User: A tryptophan sits amid acidic residues and loops on the surface of my target, DNA polymerase III subunit chi. How does this minibinder meet that site?

Target: MAQGIFYVLDGLDDDQQLSLFCDQIAQRWREQRSVRVWCRDQLQAEQLDEALWQQPVDAFVPHNIYGEGPPQGAPVEICWAGNDAPARRTAVVVNLMDELPPLQGVRLIIDRVPSAETERQQARERYKSYRSQRIELQTINAAELTSNSEK

Starting binder: LEELKRKLRKFRRLLGQKEEEFPELIARLERRRRDLAEAIASGASGERIAEIARQVARLEILVEEYKIGLAFTDIQIKALERLIAEEERRQRQ

Modelled complex:
Amino acid sequence: MAQGIFYVLDGLDDDQQLSLFCDQIAQRWREQRSVRVWCRDQLQAEQLDEALWQQPVDAFVPHNIYGEGPPQGAPVEICWAGNDAPARRTAVVVNLMDELPPLQGVRLIIDRVPSAETERQQARERYKSYRSQRIELQTINAAELTSNSEK
Amino acid sequence: LEELKRKLRKFRRLLGQKEEEFPELIARLERRRRDLAEAIASGASGERIAEIARQVARLEILVEEYKIGLAFTDIQIKALERLIAEEERRQRQ
């Protein structure tokens, strides 16, 4: 049975959100060996692609944007709406779009709850859709993760 | 075409940075291995020894990840070179 996690982004600035997603991508790659990330647009995809070279600290996540790597793809493959990436059966999907990503073969879907009200409503619709597909969902407050890293 | 060439230059630079990091990572692993041996020889607590051993294990895993990442990045660069060559041929036709 597939599982899903929604990270609540309240309290996180853009850099903290980017770091969260890089951490999740690295963790899931280490666990599942294959991750597909769906970005809102090319700008976000390029930003995430560049960030994964530097983050997480003490990681070297093998990744590329769809179309820029070997024919069989990278272990972590970054896509965006409109870059013509085909649906591919992937155990872990990270969704950064406002709409649903392809979910064929998914075992874990990672999504987020943005802080702006319009985007929150879109996230609620995605939540309902994942639940209707019998994905077992949980919600995590990402700001609590950041405060737990205090020394 | 020019965008692809710019990406290739960037990826080559980033690969070089990762290649420079790798010897430093090896040195970190060697230092923590020595720390572990010293903790055992000095009779440190089991909890302290276990903590250092976990740090050694994490570094060993990271070393293996770097080997894989360096090899994969070389493949990425070759794929990008192929795309550039294909685009250059297309523009000449």

Model: All structures and binding effects here are computed, and none of these binders has been made or assayed. The tryptophan is the target's Trp53, contacted by Phe11, Leu14 and Lys18 from the binder's first helix and Thr73 from its second. The second helix also lies against target loops bearing Asp58, Phe60 and Pro70. Each step mutates the current lead, initially this starting binder.

User: What does L70M do?

Model: Predicted binding is essentially unchanged, so leucine stays. Either side chain rests against the target's Phe60 from the second helix, which suggests that one aliphatic group can stand in for another here.

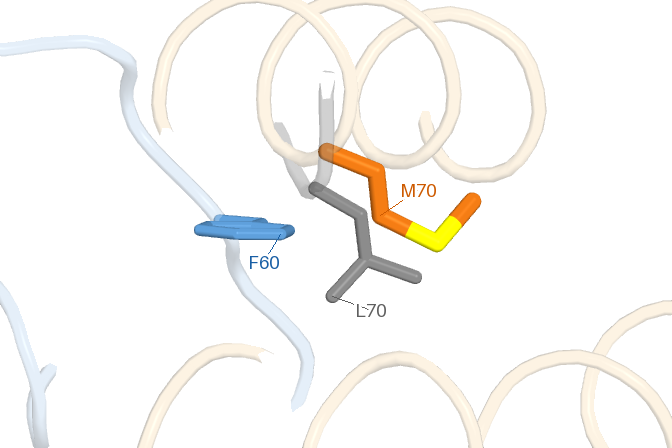
L70M beside target Phe60, with the old side chain gray, the new one orange and the target blue. Throughout, dashed lines are the polar contacts of just the one model drawn; only those that persist from model to model count as bonds in the text.

User: And R28N, in the first helix?

Model: The modelled interaction is about as strong as before, and the mutation is not kept. Binder Arg28 forms a salt bridge with target Asp58, whereas asparagine makes no lasting contact. That bridge appears dispensable.

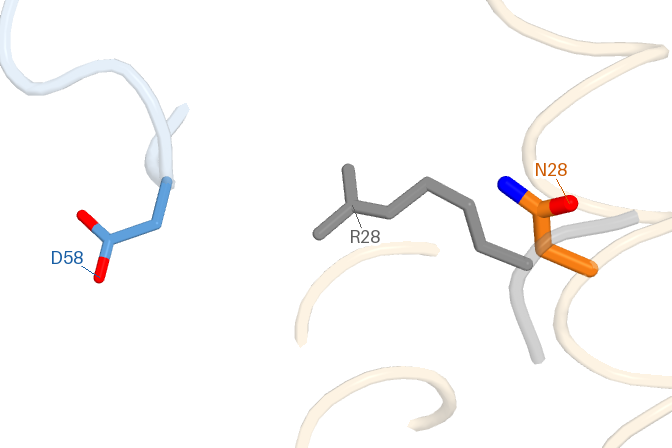
R28N near target Asp58.

User: How does I75V fare?

Model: It leaves predicted binding much the same, so isoleucine remains. Valine is one carbon smaller but still reaches from the second helix to the target's Pro70.

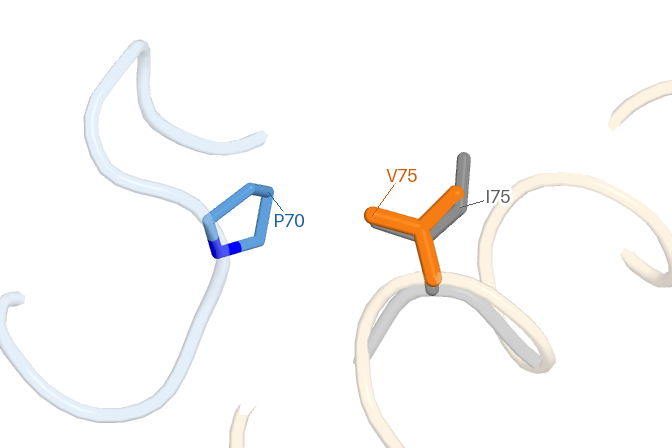
I75V beside target Pro70.

User: What about L15M?

Model: By the model, this variant is about as likely to bind as the current lead, which stands. Both residues only graze the target's Trp53. A salt bridge appears between binder Lys10 and target Asp49, without evident benefit.

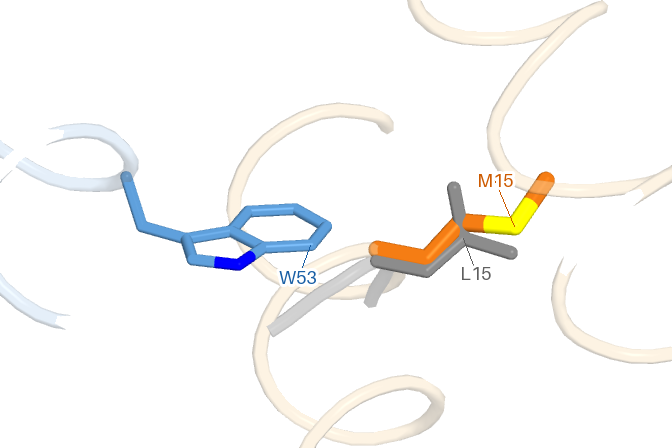
L15M near target Trp53.

User: What happens with K18L?

Model: Predicted binding is sharply reduced, and lysine stays. Binder Lys18 lays its chain against the target's Trp53 and Phe60 while donating a hydrogen bond to the Trp53 backbone. Leucine's side chain cannot make that bond, which may matter, but the model cannot place this variant reliably, so its contacts are unknown.

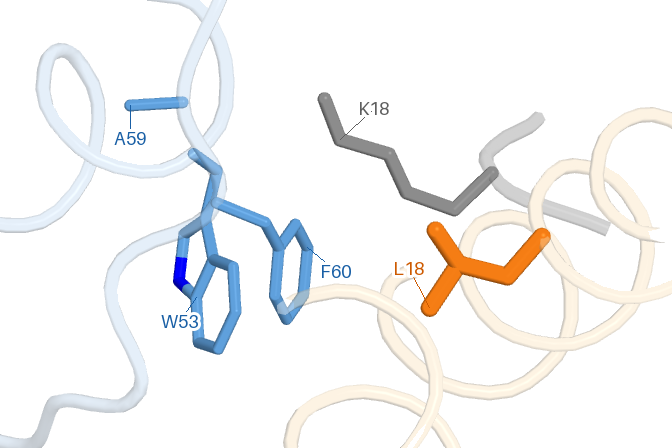
K18L with target Trp53, Ala59 and Phe60.

User: And E65I, in the second helix?

Model: The modelled interaction gets weaker, so the mutation is dropped. Binder Glu65 lies against target Trp29 and pairs with the positive charge of Arg30. Isoleucine gives up both contacts and touches target Phe60 instead, apparently a poor trade.

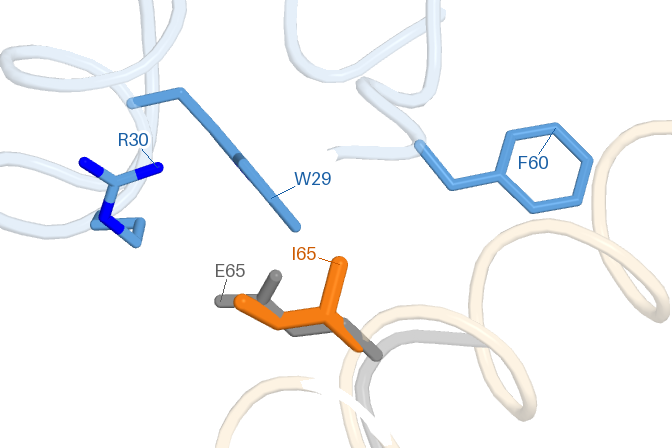
E65I with target Trp29, Arg30 and Phe60.

User: What does E65V do at the same position?

Model: It too is predicted to destabilize the complex, and glutamate remains. Valine likewise exchanges the target's Trp29 and Arg30 for Phe60, and binder Lys18 loses its hydrogen bond to Trp53. Together, the two steps suggest that a long acidic side chain suits this spot better than a branched hydrophobic one.

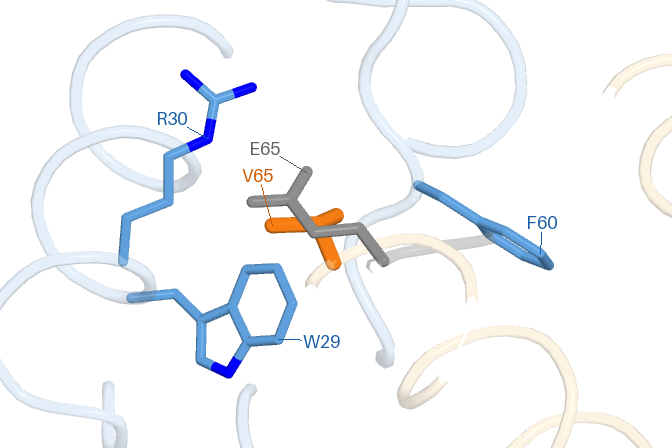
E65V with target Trp29, Arg30 and Phe60.

User: How about L80E?

Model: Predicted binding hardly moves, so the current lead is retained. Binder Leu80 only brushes the target's Glu68, and glutamate finds no steady partner, so there seems to be little contact to lose.

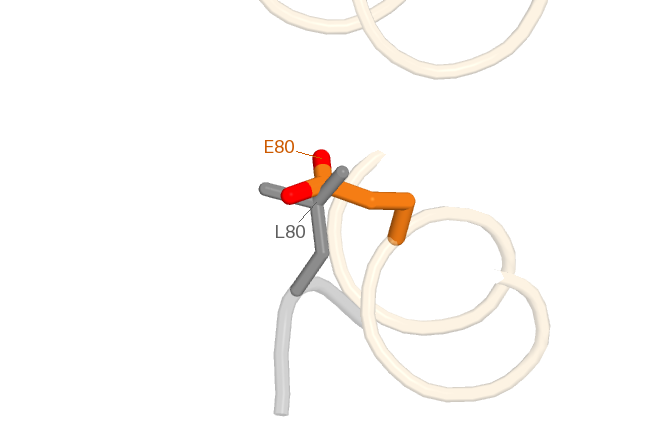
L80E on the binder, with no target residue close enough to draw.

User: What does L62S do?

Model: Predicted binding is greatly improved, and this variant becomes the current lead. Binder Leu62, in the second helix, rests on the target's loop residues Asp58 and Ala59. Serine stays against Asp58 and adds a hydrogen bond to its backbone, while binder Tyr66 also gains contact with Asp58. A small polar side chain plausibly lets this acidic loop settle more snugly against the helix.

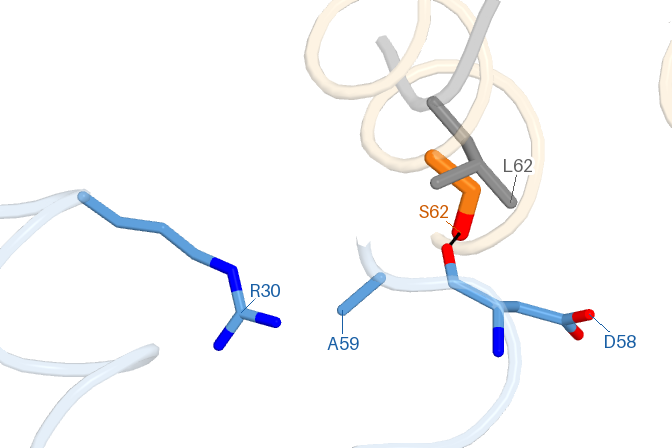
L62S with target Arg30, Asp58 and Ala59.

User: With Ser62 in place, what does K18R do?

Model: The modelled interaction gets much weaker, so lysine is kept. Arginine preserves the hydrogen bond to the target's Trp53 backbone, adds one to the Ala59 backbone and still touches Phe60. However, it no longer packs against Trp53, and binder Gln17 loses a hydrogen bond to target Gln54. Given the leucine result, the site seems to need lysine's particular pairing of a slender chain and a compact charged tip.

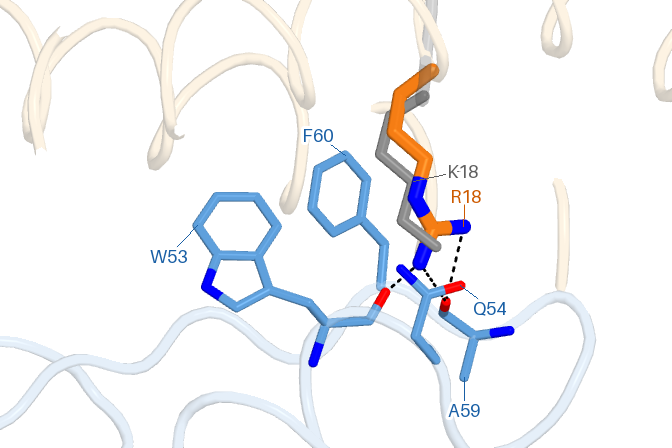
K18R with target Trp53, Gln54, Ala59 and Phe60.

User: And L59R?

Model: That variant is less likely to bind, by the model, and is set aside. Binder Leu59, in the second helix, scarcely reaches target Asp58, whereas arginine forms a salt bridge with it. The bond from binder Gln17 to target Gln54 disappears, but the contacts do not clearly explain the decline.

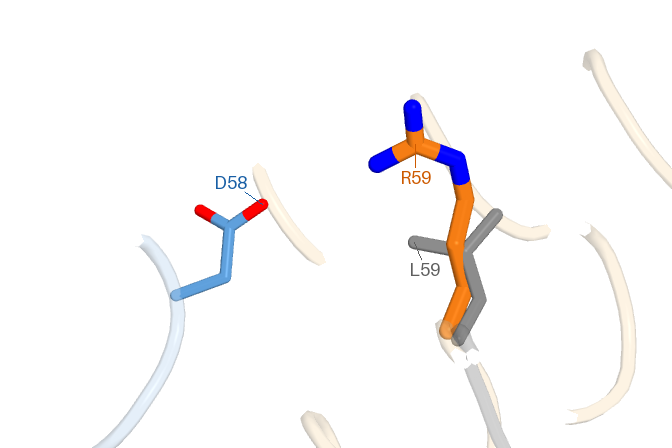
L59R beside target Asp58.

User: What comes of K7G?

Model: Predicted binding is about level, and the mutation is not carried forward. Binder Lys7, in the first helix, forms a salt bridge with target Glu68, which glycine merely skims. The binder shifts, and its Arg6 and Lys10 pair with Glu68 instead, perhaps making up for the loss.

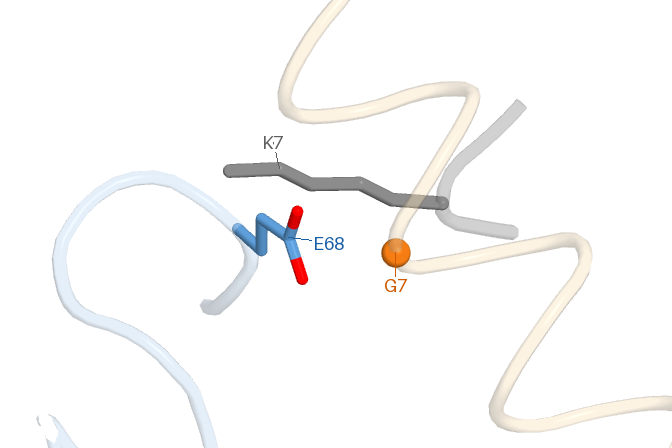
K7G near target Glu68, with the old binder laid onto the new pose.

User: What about L70F?

Model: It is predicted to stabilize the complex, and it joins L62S in the current lead. Phenylalanine meets the target's Phe60, as leucine does, and binder Lys18 gains a hydrogen bond to the target's Ala59 backbone. Since methionine makes no difference in the earlier step, the benefit may come from one aromatic ring fitting against another.

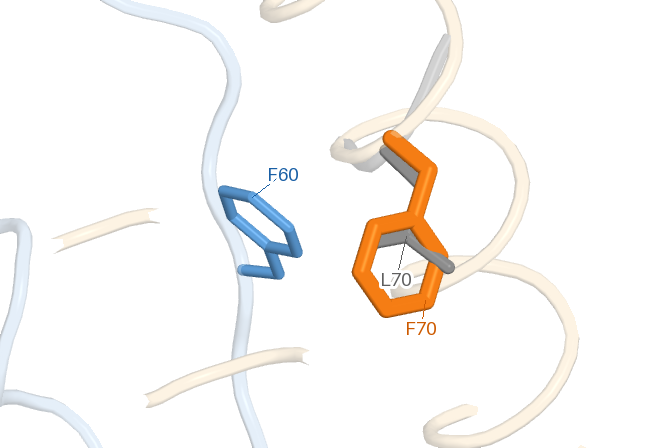
L70F beside target Phe60.

User: How does R58Y fare?

Model: There is no real change in predicted binding, so arginine stays. The binder's Arg58, in the second helix, has no regular partner, while tyrosine touches and hydrogen-bonds to the target's Asp58. Binder Leu25 loses its own contact with that aspartate, possibly cancelling the gain.

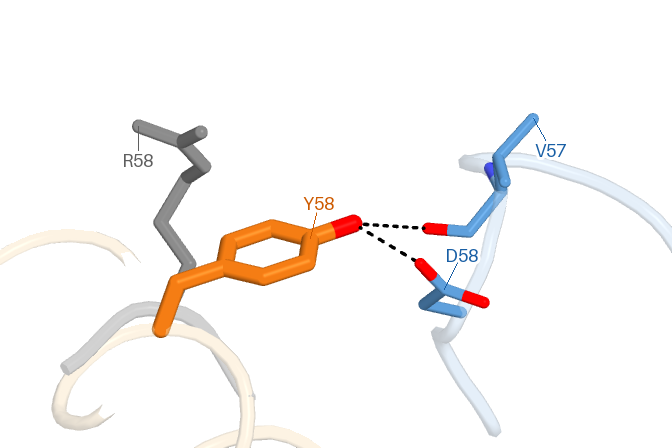
R58Y with target Val57 and Asp58.

User: And I61R, one helical turn along?

Model: The modelled interaction holds roughly steady, and the current lead stands. Binder Ile61 makes no persistent target contact. Arginine brings a positive charge near the target's Arg30, but any repulsion appears to be tolerated.

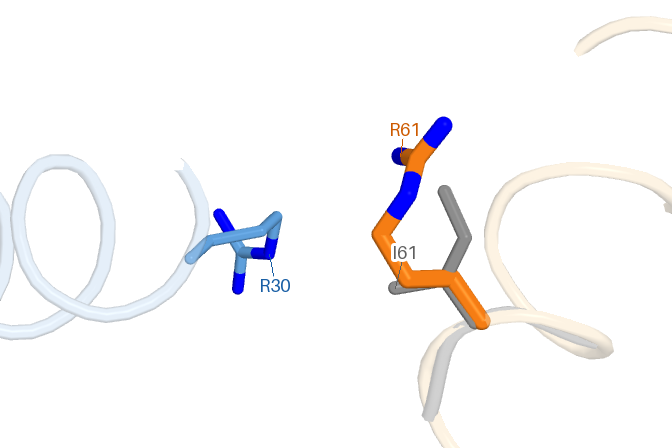
I61R near target Arg30.

User: What does F11V do?

Model: The modelled interaction gets stronger, so the current lead now carries F11V/L62S/L70F. Although binder Phe11 packs against Trp53 in the starting design, just before this step it only grazes the target's Trp53 and Glu68. Valine sits against the tryptophan. Binder Lys7 also gains salt bridges to target Glu46 and Asp49, and binder Gln76 meets target Asn64, though binder Lys10 lets go of Asp49. The smaller side chain may help the first helix seat more closely.

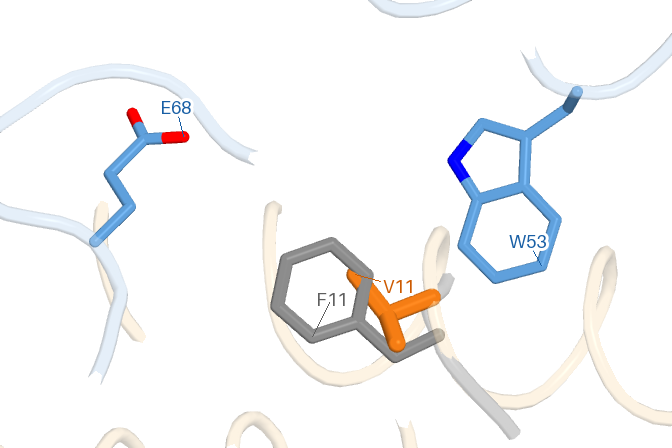
F11V with target Trp53 and Glu68.

User: And K7R?

Model: Predicted binding is practically unchanged, and lysine remains. Binder Lys7 pairs with the target's Glu46, Asp49 and Glu68, while arginine keeps the glutamates and loses the aspartate. With glycine also tolerated earlier, this position looks permissive despite its salt bridges.

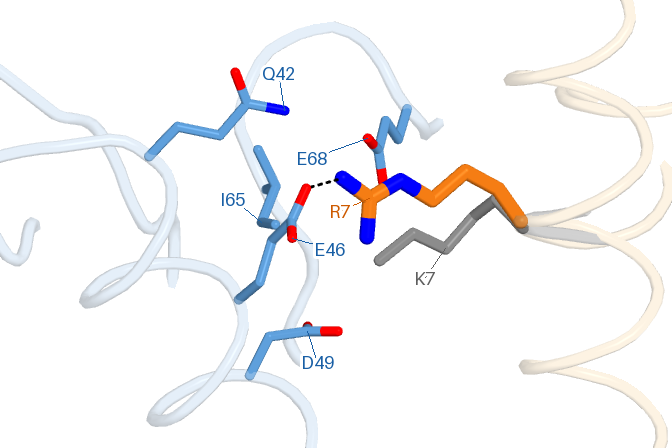
K7R with target Gln42, Glu46, Asp49, Ile65 and Glu68.

User: Which design is best overall?

Model: F11V/L62S/L70F, whose predicted binding is greatly improved over the start and whose interface is modelled with confidence.

Final binder: LEELKRKLRKVRRLLGQKEEEFPELIARLERRRRDLAEAIASGASGERIAEIARQVARLEISVEEYKIGFAFTDIQIKALERLIAEEERRQRQ

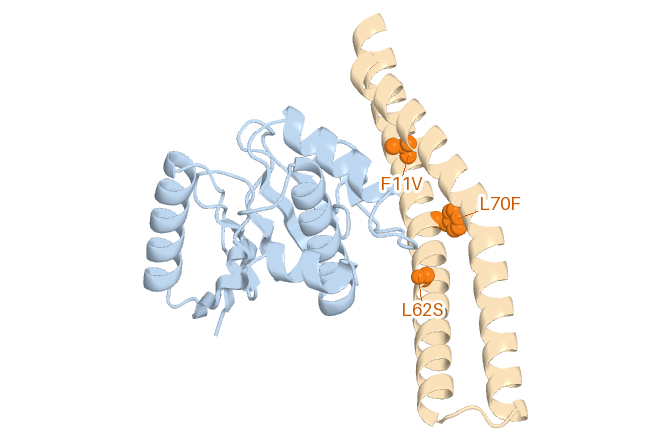
The whole final complex, with the target pale blue, the binder pale orange and the F11V/L62S/L70F side chains as orange spheres.

User: So what does this target want from a binder?

Model: The predictions favor a close fit around the target's Trp53 and its loop from Asp58 to Phe60. On the binder, that means lysine at 18, lying against both aromatic rings and bonding to the target backbone, and serine at 62, small and able to bond to the Asp58 backbone. They also favor compact valine at 11 against Trp53, aromatic phenylalanine at 70 against Phe60, and glutamate at 65 beside the target's Trp29 and Arg30.

Binder Leu14, Tyr66, Phe72, Thr73 and Gln76 supply further modelled contacts, but no step varies them, so their preferences remain open. Positions 7, 15, 28, 58, 61, 75 and 80 tolerate the substitutions tried.

The predictions argue against leucine or arginine at binder position 18, branched hydrophobic residues at 65, and arginine at 59. An added salt bridge does not guarantee better predicted binding: at this site, side-chain fit and hydrogen bonds to the target backbone appear to work together, and each new contact has to be weighed against those it disturbs.